Scientist: This site on an Enterobacterales adenylyltransferase/cytidyltransferase family protein sets exposed hydrophobic side chains beside charges and backbone groups. How does an antibody cover the first while satisfying the rest?

The target is: MIIGYTSGIFDLFHQGHKNYLLACKELCDFLIVGVDSNYRAKILKGDTRPIDDISTRLKSVSVYCDYAFEKIEQSGVYINKYHPEVFFRSRDNIMNAHKINNKTIYIPYTEGVSTTMLISQRFILN

The starting Fv is: VH: QVELVQSGAEVKKPGESLKISCKGSGYTFEDYAHGWVRQAPGKGLEWMGIIYSYDSGARYSPSFQGQVTISADKSISTAYLQWSSLKASDTAMYYCARHLNQFTFGALAYWGQGTLVTVSS VL: DIALTQPASVSGSPGQSITISCTGTSSGNVKLPLASWYQQHPGKAPKLMIYEFSTRPSGVSNRFSGSKSGNTASLTISGLQAEDEADYYCSSPTANKRTSVFGGGTKLTVL

Co-folded model of the target and the binder:
Amino acid sequence: MIIGYTSGIFDLFHQGHKNYLLACKELCDFLIVGVDSNYRAKILKGDTRPIDDISTRLKSVSVYCDYAFEKIEQSGVYINKYHPEVFFRSRDNIMNAHKINNKTIYIPYTEGVSTTMLISQRFILN
Amino acid sequence: QVELVQSGAEVKKPGESLKISCKGSGYTFEDYAHGWVRQAPGKGLEWMGIIYSYDSGARYSPSFQGQVTISADKSISTAYLQWSSLKASDTAMYYCARHLNQFTFGALAYWGQGTLVTVSS
Amino acid sequence: DIALTQPASVSGSPGQSITISCTGTSSGNVKLPLASWYQQHPGKAPKLMIYEFSTRPSGVSNRFSGSKSGNTASLTISGLQAEDEADYYCSSPTANKRTSVFGGGTKLTVL
């Protein structure tokens, strides 16, 4: 069993988030997703906060993974808890190719519907 | 305070149908998944299945797929376990349990008192 | 099916520490994605003691701790007390999405 881990805010859950999580799931057997708390989202994105609260964001993410949780600490804490075989990280620039190493796989990640088609063509699938 | 109250003990004959219930209180029922666990007399715990009220999905252990139906009615905060045709081997204690966290699969944090089902001719 | 193997019984004296193991079989899962532990006294419903390998729910004594090494999860009870005498079950998700299994259970006797 390949255990995968990723994290993010997943605010205003959209097709780009769906495509990202589906791509992660294709590369592991059990996908664990840390969804940043309201407080962490505020720290990471500023005072405009998450638009959706943690419960809404967990509900959206839980459809596309095997286990979702409220992430209140840095990823290192949860990596030491779950010991995933692979980490999935987003790259903001959609033109970056998917990369693999012993622990980290970088998946192109975008927000918005129009960029999803470009990512799919560059990423091969999704 | 979170509480799960199950329907009372049942004495049935093989071939009869049965639906047992689990009523939750002290929380928003539809925000959590609810599971069913069997324990035959003198035996260990067996995970039967789970229902997600928020997406209306039920999932079953392979051993129970097609043998039982798990359902819920969120308007009365109640989960159900039912058989269309009981067998003597269905004699067991049946627990319902609520998952720990909202909107996700996880550990069974809160448990009902159990419903003893006895199936004999 | 995925199976979780526990010892049938363990024993300890009051005040000692004991550890109960839970090992995934190679038939389906070599590594456990998650693990939880339940305590069951005779005639009672199970009680969640540990989830996510090592996290205690609110109201569970810090004498109970959990850990993981590879495909084995462990429950450790320190400062063993007579009321700790019970059956203990581990549980983990399966390869099938949103399904789980229990281990066979371990009877803890406090001597």
């Amino acid at each position: 069993m390949i255990i995968g881990y990723t994290s993010g805010i997943f605010d205003l859950f959209h097709q780009g988030h769906k495509n990202y999580l589906l791509a992660c799931k294709e590369l592991c057997d059990f996908l664990i997703v840390g969804v940043d708390s309201n407080y962490r989202a505020k720290i990471l994105k500023g005072d405009t906060r998450p638009i959706d609260d943690i419960s809404t964001r967990l509900k959206s993410v839980s459809v596309y993974c095997d286990y979702a949780f409220e992430k209140i600490e840095q990823s290192g804490v949860y990596i030491n808890k779950y010991h995933p075989e692979v980490f999935f990280r987003s790259r903001d620039n959609i033109m970056n190719a998917h990369k693999i190493n012993n622990k980290t796989i970088y998946i192109p990640y975008t927000e918005g519907v129009s960029t999803t088609m470009l990512i799919s063509q560059r990423f091969i699938l999704n | 305070q979170v509480e799960l109250v199950q329907s009372g003990a049942e004495v049935k004959k093989p071939g009869e149908s049965l639906k047992i219930s689990c009523k939750g209180s002290g929380y928003t029922f539809e925000d959590y998944a609810h599971g069913w666990v069997r324990q035959a007399p003198g035996k260990g715990l067996e995970w039967m299945g789970i229902i997600y009220s928020y997406d209306s999905g039920a999932r079953y252990s392979p051993s129970f797929q097609g043998q039982v139906t798990i359902s819920a009615d969120k308007s009365i905060s109640t989960a159900y376990l039912q058989w269309s045709s009981l067998k003597a081997s269905d004699t067991a204690m049946y627990y319902c349990a609520r998952h720990l966290n909202q909107f996700t699969f996880g550990a069974l944090a809160y448990w009902g008192q159990g419903t003893l089902v006895t199936v004999s001719s | 099916d995925i199976a979780l193997t526990q010892p049938a019984s363990v024993s300890g004296s009051p005040g000692q520490s004991i550890t109960i193991s839970c090992t995934g079989t190679s038939s389906g899962n070599v590594k456990l994605p998650l693990a939880s532990w339940y305590q069951q006294h005779p005639g009672k419903a199970p009680k969640l003691m540990i989830y996510e390998f090592s996290t205690r729910p609110s109201g569970v004594s810090n004498r109970f701790s959990g850990s993981k090494s590879g495909n084995t999860a462990s429950l450790t009870i320190s400062g063993l007390q007579a009321e700790d005498e019970a059956d203990y079950y581990c549980s983990s998700p399966t390869a099938n999405k949103r399904t789980s299994v229990f281990g066979g259970g371990t009877k803890l006797t406090v001597l």

Colleague: We can compare mutants with the parent sequence, meaning the best design so far. All structures and outcomes here are computed predictions about the interface, not measurements. Binder residues carry HC or LC for heavy or light chain, unprefixed residues are the target's, and numbering is sequential along each chain.

Scientist: HC T104 hydrogen-bonds to the A68 backbone, and LC L32 grazes I3. True or false: HC T104→Y + LC L32→N is predicted to favor binding.

Colleague: False; it is predicted to disfavor binding. The tyrosine lies against F30 and Y67 and the asparagine bonds to E85, but the pose shifts, and HC F103 trades its backbone bond to S62 for one to A68. The larger ring may displace the loop, though neither change is isolated.

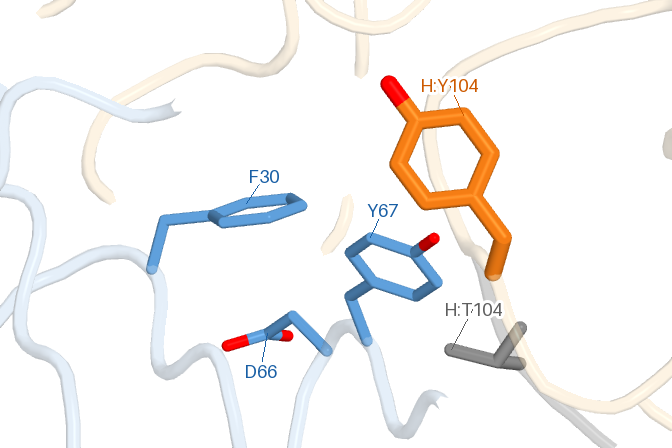
HC T104→Y near F30, D66 and Y67, with the old binder laid onto the new pose (old side chain gray, new orange, target blue). Here and below, any dashes link polar atoms that lie close in one sampled model; some don't hold up in repeat predictions, and the text doesn't count them.

Scientist: Say what LC L32→I alone does to the interaction, given that marginal contact with I3.

Colleague: Nothing notable; the predicted interaction holds, and the parent sequence stays. Isoleucine also just brushes I3, probably too lightly to matter, while HC Y54 gains contact with K59.

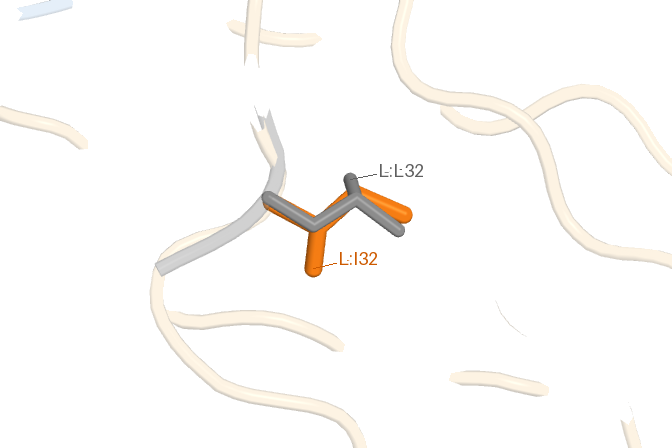
LC L32→I, with no target residue close enough to draw.

Scientist: LC P33, in CDR-L1, rests on M1, I3 and F30. Is weaker binding predicted for LC P33→Q?

Colleague: Yes, far weaker binding is predicted, and no reliable pose emerges. A flexible, polar side chain presumably suits this hydrophobic patch poorly, and the loop loses proline's backbone restraint.

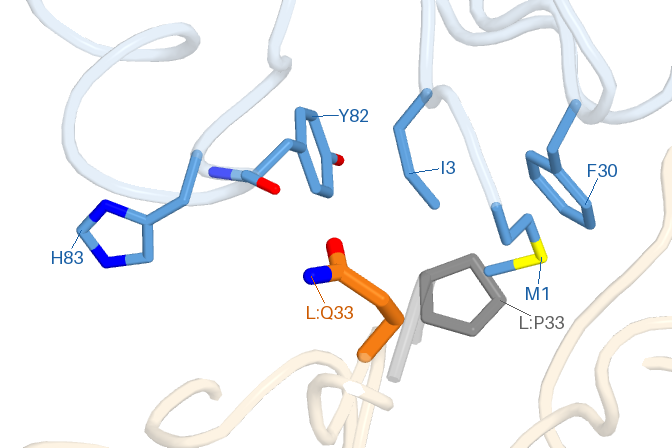
LC P33→Q among M1, I3, F30, Y82 and H83.

Scientist: LC K31 touches I3, bonds to the H83 backbone and forms a salt bridge with E85. True or false: changing it along with that proline, LC K31→N + LC P33→R, is expected to favor binding.

Colleague: False; modelled binding weakens. The asparagine meets M1 and I3, while the arginine takes over the H83 and E85 interactions. That substitution may cushion the loss, but it leaves proline's contact with F30 unreplaced.

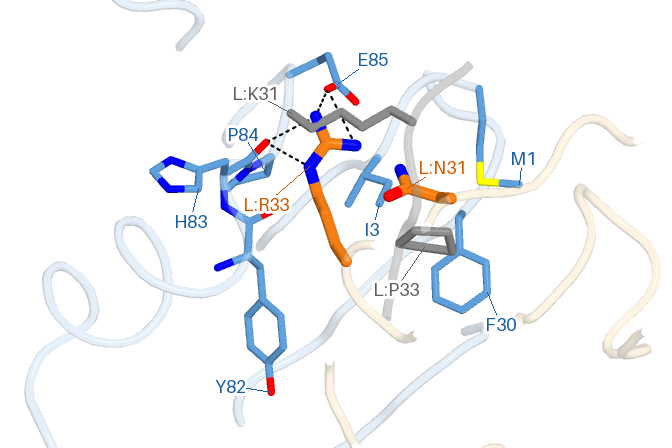
LC K31→N + LC P33→R near M1, I3, F30, H83 and E85.

Scientist: HC Y54, in CDR-H2, skims K59 and S62. What does HC Y54→F + LC P33→W do?

Colleague: It greatly loosens the predicted interaction, leaving no dependable pose. Tryptophan may be too bulky for proline's place, although the two effects cannot be separated.

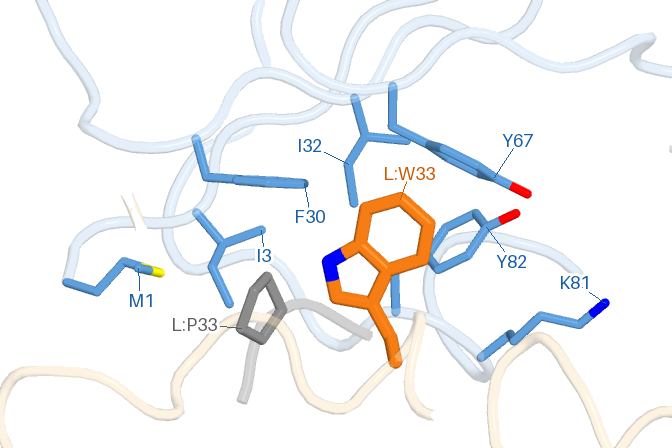
LC P33→W near M1, I3, F30 and Y82, with the mutant laid onto the earlier design's pose.

Scientist: LC R98, in CDR-L3, bonds to the S62 backbone, and LC K31 pairs with E85. Would LC K31→N + LC R98→I be expected to bind less well?

Colleague: Yes, much weaker binding is expected, with the pose uncertain. Removing polar links at two separate parts of the site is a plausible cause.

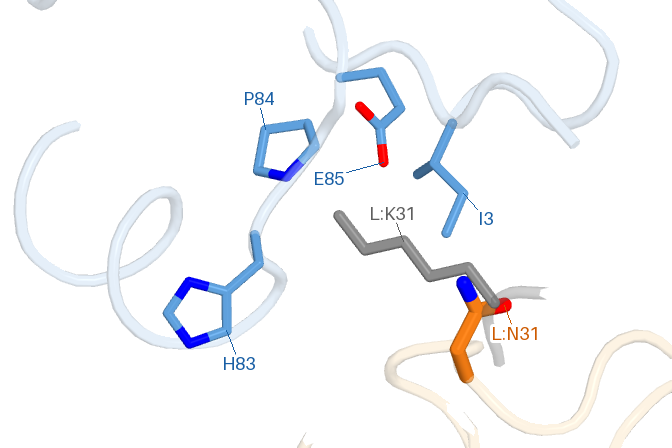
LC K31→N beside I3, H83, P84 and E85.

Scientist: LC F53, in CDR-L2, lightly touches K81 and Y82. True or false: LC F53→D + LC R98→V, again replacing the arginine that bonds to S62, is expected to favor binding.

Colleague: False; it is predicted to disfavor binding strongly. Without a trustworthy pose, contacts cannot show which change is responsible.

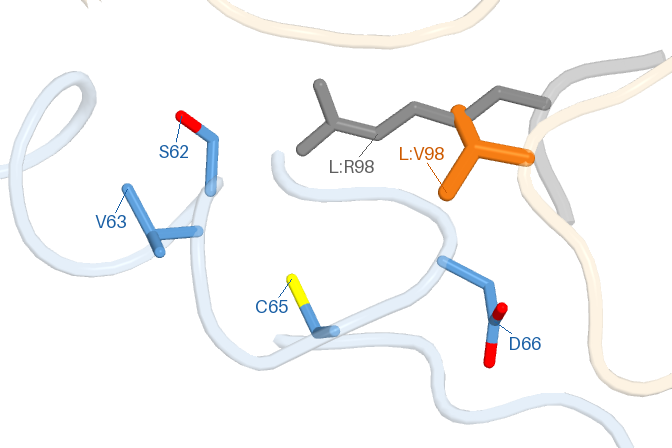
LC R98→V near S62, V63, C65 and D66.

Scientist: Return to HC T104 at the A68 backbone and LC P33 on the hydrophobic patch. Say what HC T104→V + LC P33→T does.

Colleague: The computed interaction loosens sharply, and the binder has no convincing placement. Valine lacks threonine's hydrogen-bonding hydroxyl, while the other change brings a hydroxyl to a nonpolar surface. Either could be costly.

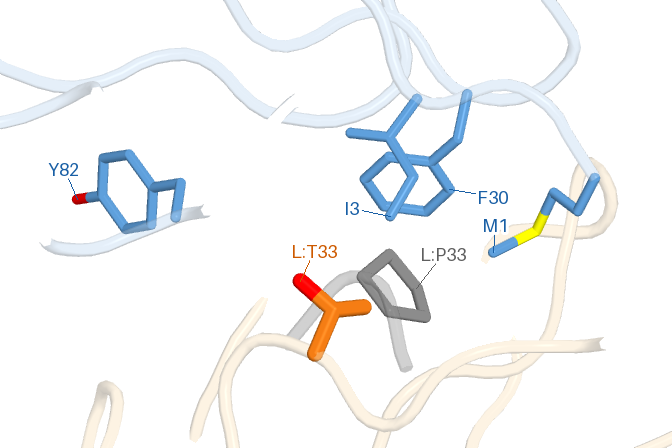
LC P33→T near M1, I3, F30 and Y82.

Scientist: In CDR-L1, LC N29 grazes M1, and LC L34 sits against Y67 and Y82. Is weaker binding expected from LC N29→H + LC L34→V?

Colleague: Yes, weaker binding is predicted. Histidine settles on M1 and valine still meets both tyrosines, but LC P33 loses I3, LC E52 stops packing against Y82, and LC T55 loses its bond to K81. The shorter valine may alter how the neighboring residues sit.

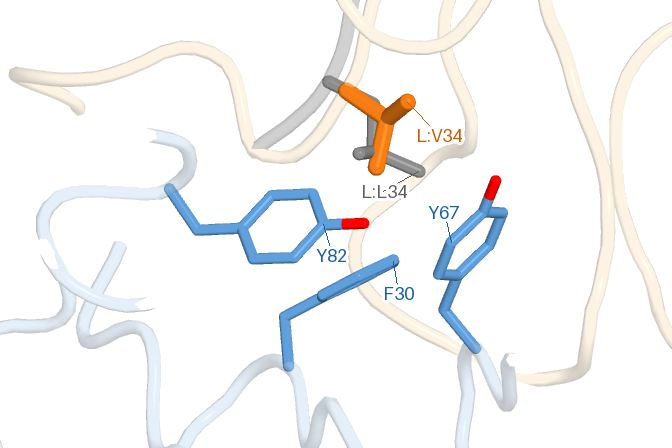
LC L34→V beside F30, Y67 and Y82.

Scientist: LC P93, in CDR-L3, shares F30 with LC P33. True or false: LC P33→L + LC P93→G is expected to favor binding.

Colleague: False; predicted binding declines. Leucine still covers M1, I3 and F30, but glycine makes no lasting contact, and LC K31 lets go of H83. Losing both prolines may slacken the loops.

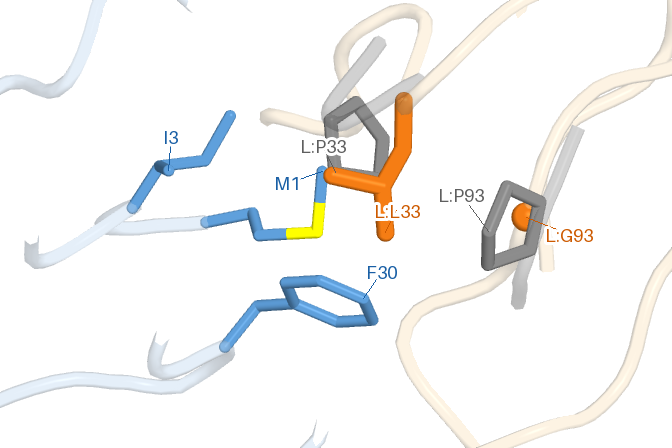
LC P33→L + LC P93→G near M1, I3 and F30.

Scientist: LC E52, in CDR-L2, hydrogen-bonds to Y67 and Y82 and pairs with K81. What happens when it changes together with the CDR-L1 proline, in LC P33→T + LC E52→Y?

Colleague: The modelled interaction becomes far looser, with no credible pose. Tyrosine cannot reproduce the salt bridge, but losing the proline could also explain the result.

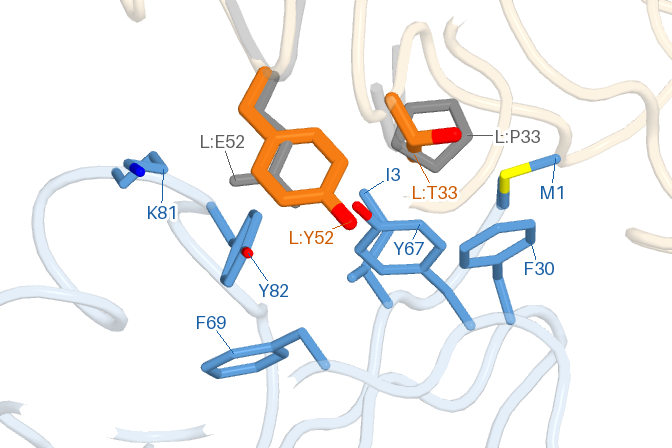
LC E52→Y + LC P33→T near F30, Y67, K81 and Y82, with the mutant laid onto the earlier design's pose.

Scientist: LC L32 skims I3, and LC L34 contacts Y67 and Y82. Would LC L32→I + LC L34→I be expected to bind less well?

Colleague: No; better binding is expected, and this becomes the parent sequence. LC I34 reaches F30 as well as both tyrosines, while LC I32 makes no steady contact. HC Y54 meets K59 and framework LC K68 bonds to H83, though LC E52 loses its packing against Y82. Since LC L32→I alone is neutral, the gain probably comes from LC I34 fitting the aromatic cluster.

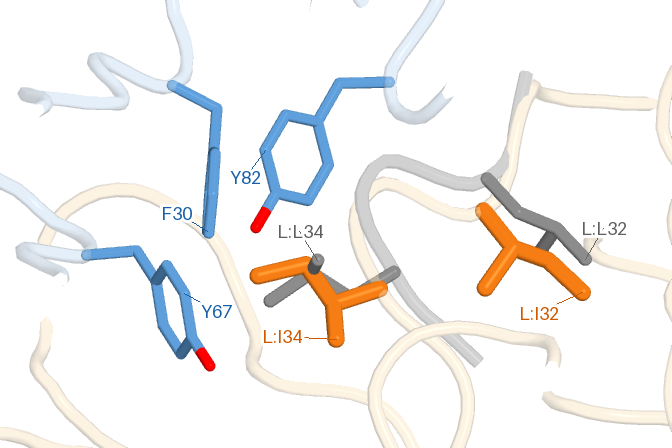
LC L34→I + LC L32→I with F30, Y67 and Y82.

Scientist: In this parent sequence, HC Q102 in CDR-H3 grazes S55, and LC R98 only brushes S62 and V63. True or false: HC Q102→K + LC R98→N is expected to favor binding.

Colleague: True; predicted binding improves, and both changes carry forward. The lysine remains marginal at S55, the asparagine has no persistent contact, and LC K68 loses its H83 bond. However, LC K97 now bonds to the backbones of S62 and C65. The benefit may be indirect, through rearrangement of CDR-L3, and neither change can take sole credit.

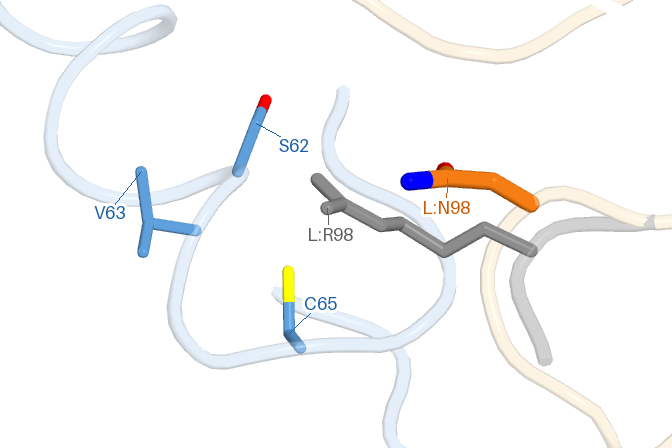
LC R98→N near S62, V63 and C65.

Scientist: HC F105, also in CDR-H3, scarcely reaches Y67. Say what HC F105→V does.

Colleague: It tightens the predicted interaction and joins the parent sequence. Valine only skims D66 and Y67, but HC N101 now lies against Y67 and bonds to it and to the A68 backbone, while HC T104 loses L58. Removing the ring likely lets the loop settle against this strand.

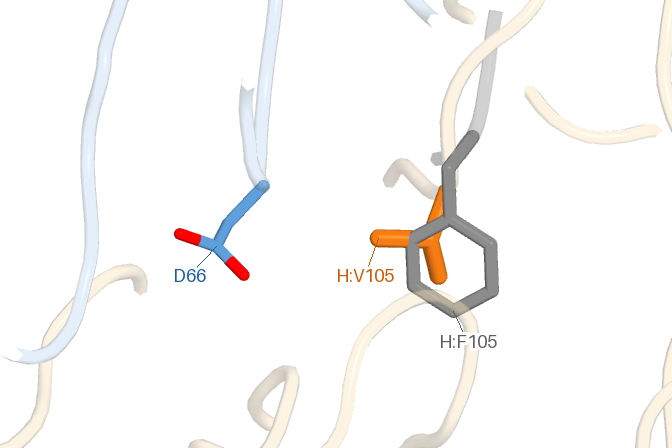
HC F105→V beside D66.

Scientist: LC P33 still rests on M1, I3 and F30. Is weaker binding predicted for LC P33→I?

Colleague: Yes, weaker binding is predicted, so proline stays. Isoleucine touches the same residues, but LC V30 loses M1, and LC K31 gains M1 while giving up its H83 backbone bond and its packing against E85. This suggests that proline also positions its neighbors.

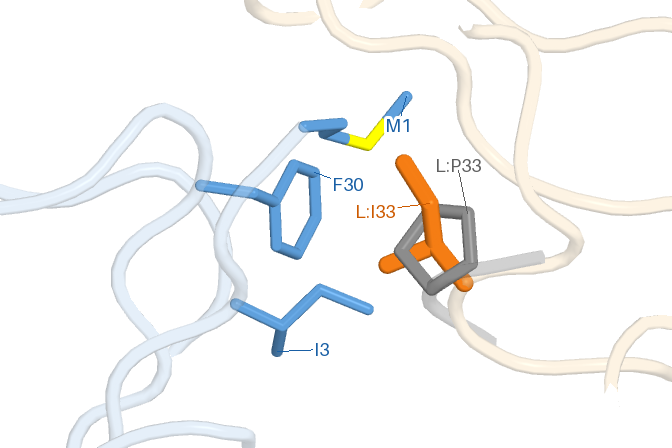
LC P33→I near M1, I3 and F30.

Scientist: Which design ranks highest overall?

Colleague: The one carrying HC Q102→K + HC F105→V + LC L32→I + LC L34→I + LC R98→N. Its predicted binding is far better than the start's, and its interface is modelled with confidence.

Its sequence is: VH: QVELVQSGAEVKKPGESLKISCKGSGYTFEDYAHGWVRQAPGKGLEWMGIIYSYDSGARYSPSFQGQVTISADKSISTAYLQWSSLKASDTAMYYCARHLNKFTVGALAYWGQGTLVTVSS VL: DIALTQPASVSGSPGQSITISCTGTSSGNVKIPIASWYQQHPGKAPKLMIYEFSTRPSGVSNRFSGSKSGNTASLTISGLQAEDEADYYCSSPTANKNTSVFGGGTKLTVL

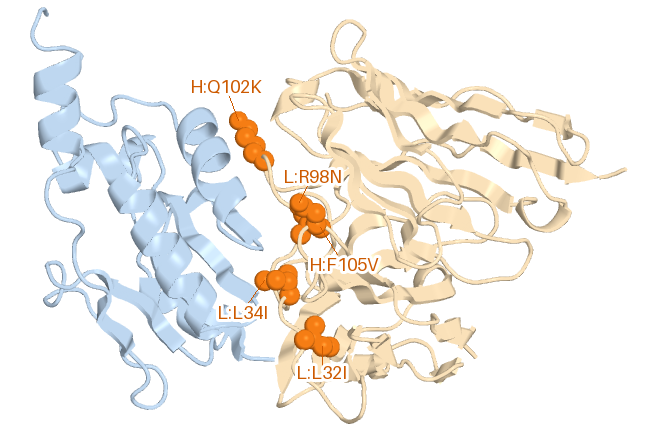
The whole final complex, with the target pale blue, the binder pale orange and side chains that differ from the start as orange spheres.

Scientist: So what does this target want from a binder?

Colleague: The predictions favor compact, nonpolar residues over the hydrophobic surface: LC P33 on M1, I3 and F30, LC I34 among F30, Y67 and Y82, and LC P93 on F30. Around them, they favor complementary charges, LC K31 for E85 and LC E52 for K81, though these two and LC P93 are only changed in combination.

Backbone groups find hydrogen-bond partners in HC N101, HC T104 and LC K97, while HC F103 covers the helix at S55, L58 and K59. The smaller HC V105 appears to help that loop fit. Avoid replacing LC P33, even with another hydrophobic residue, and be wary of bulk at HC 104, a shorter side chain at LC 34, or removing a salt bridge.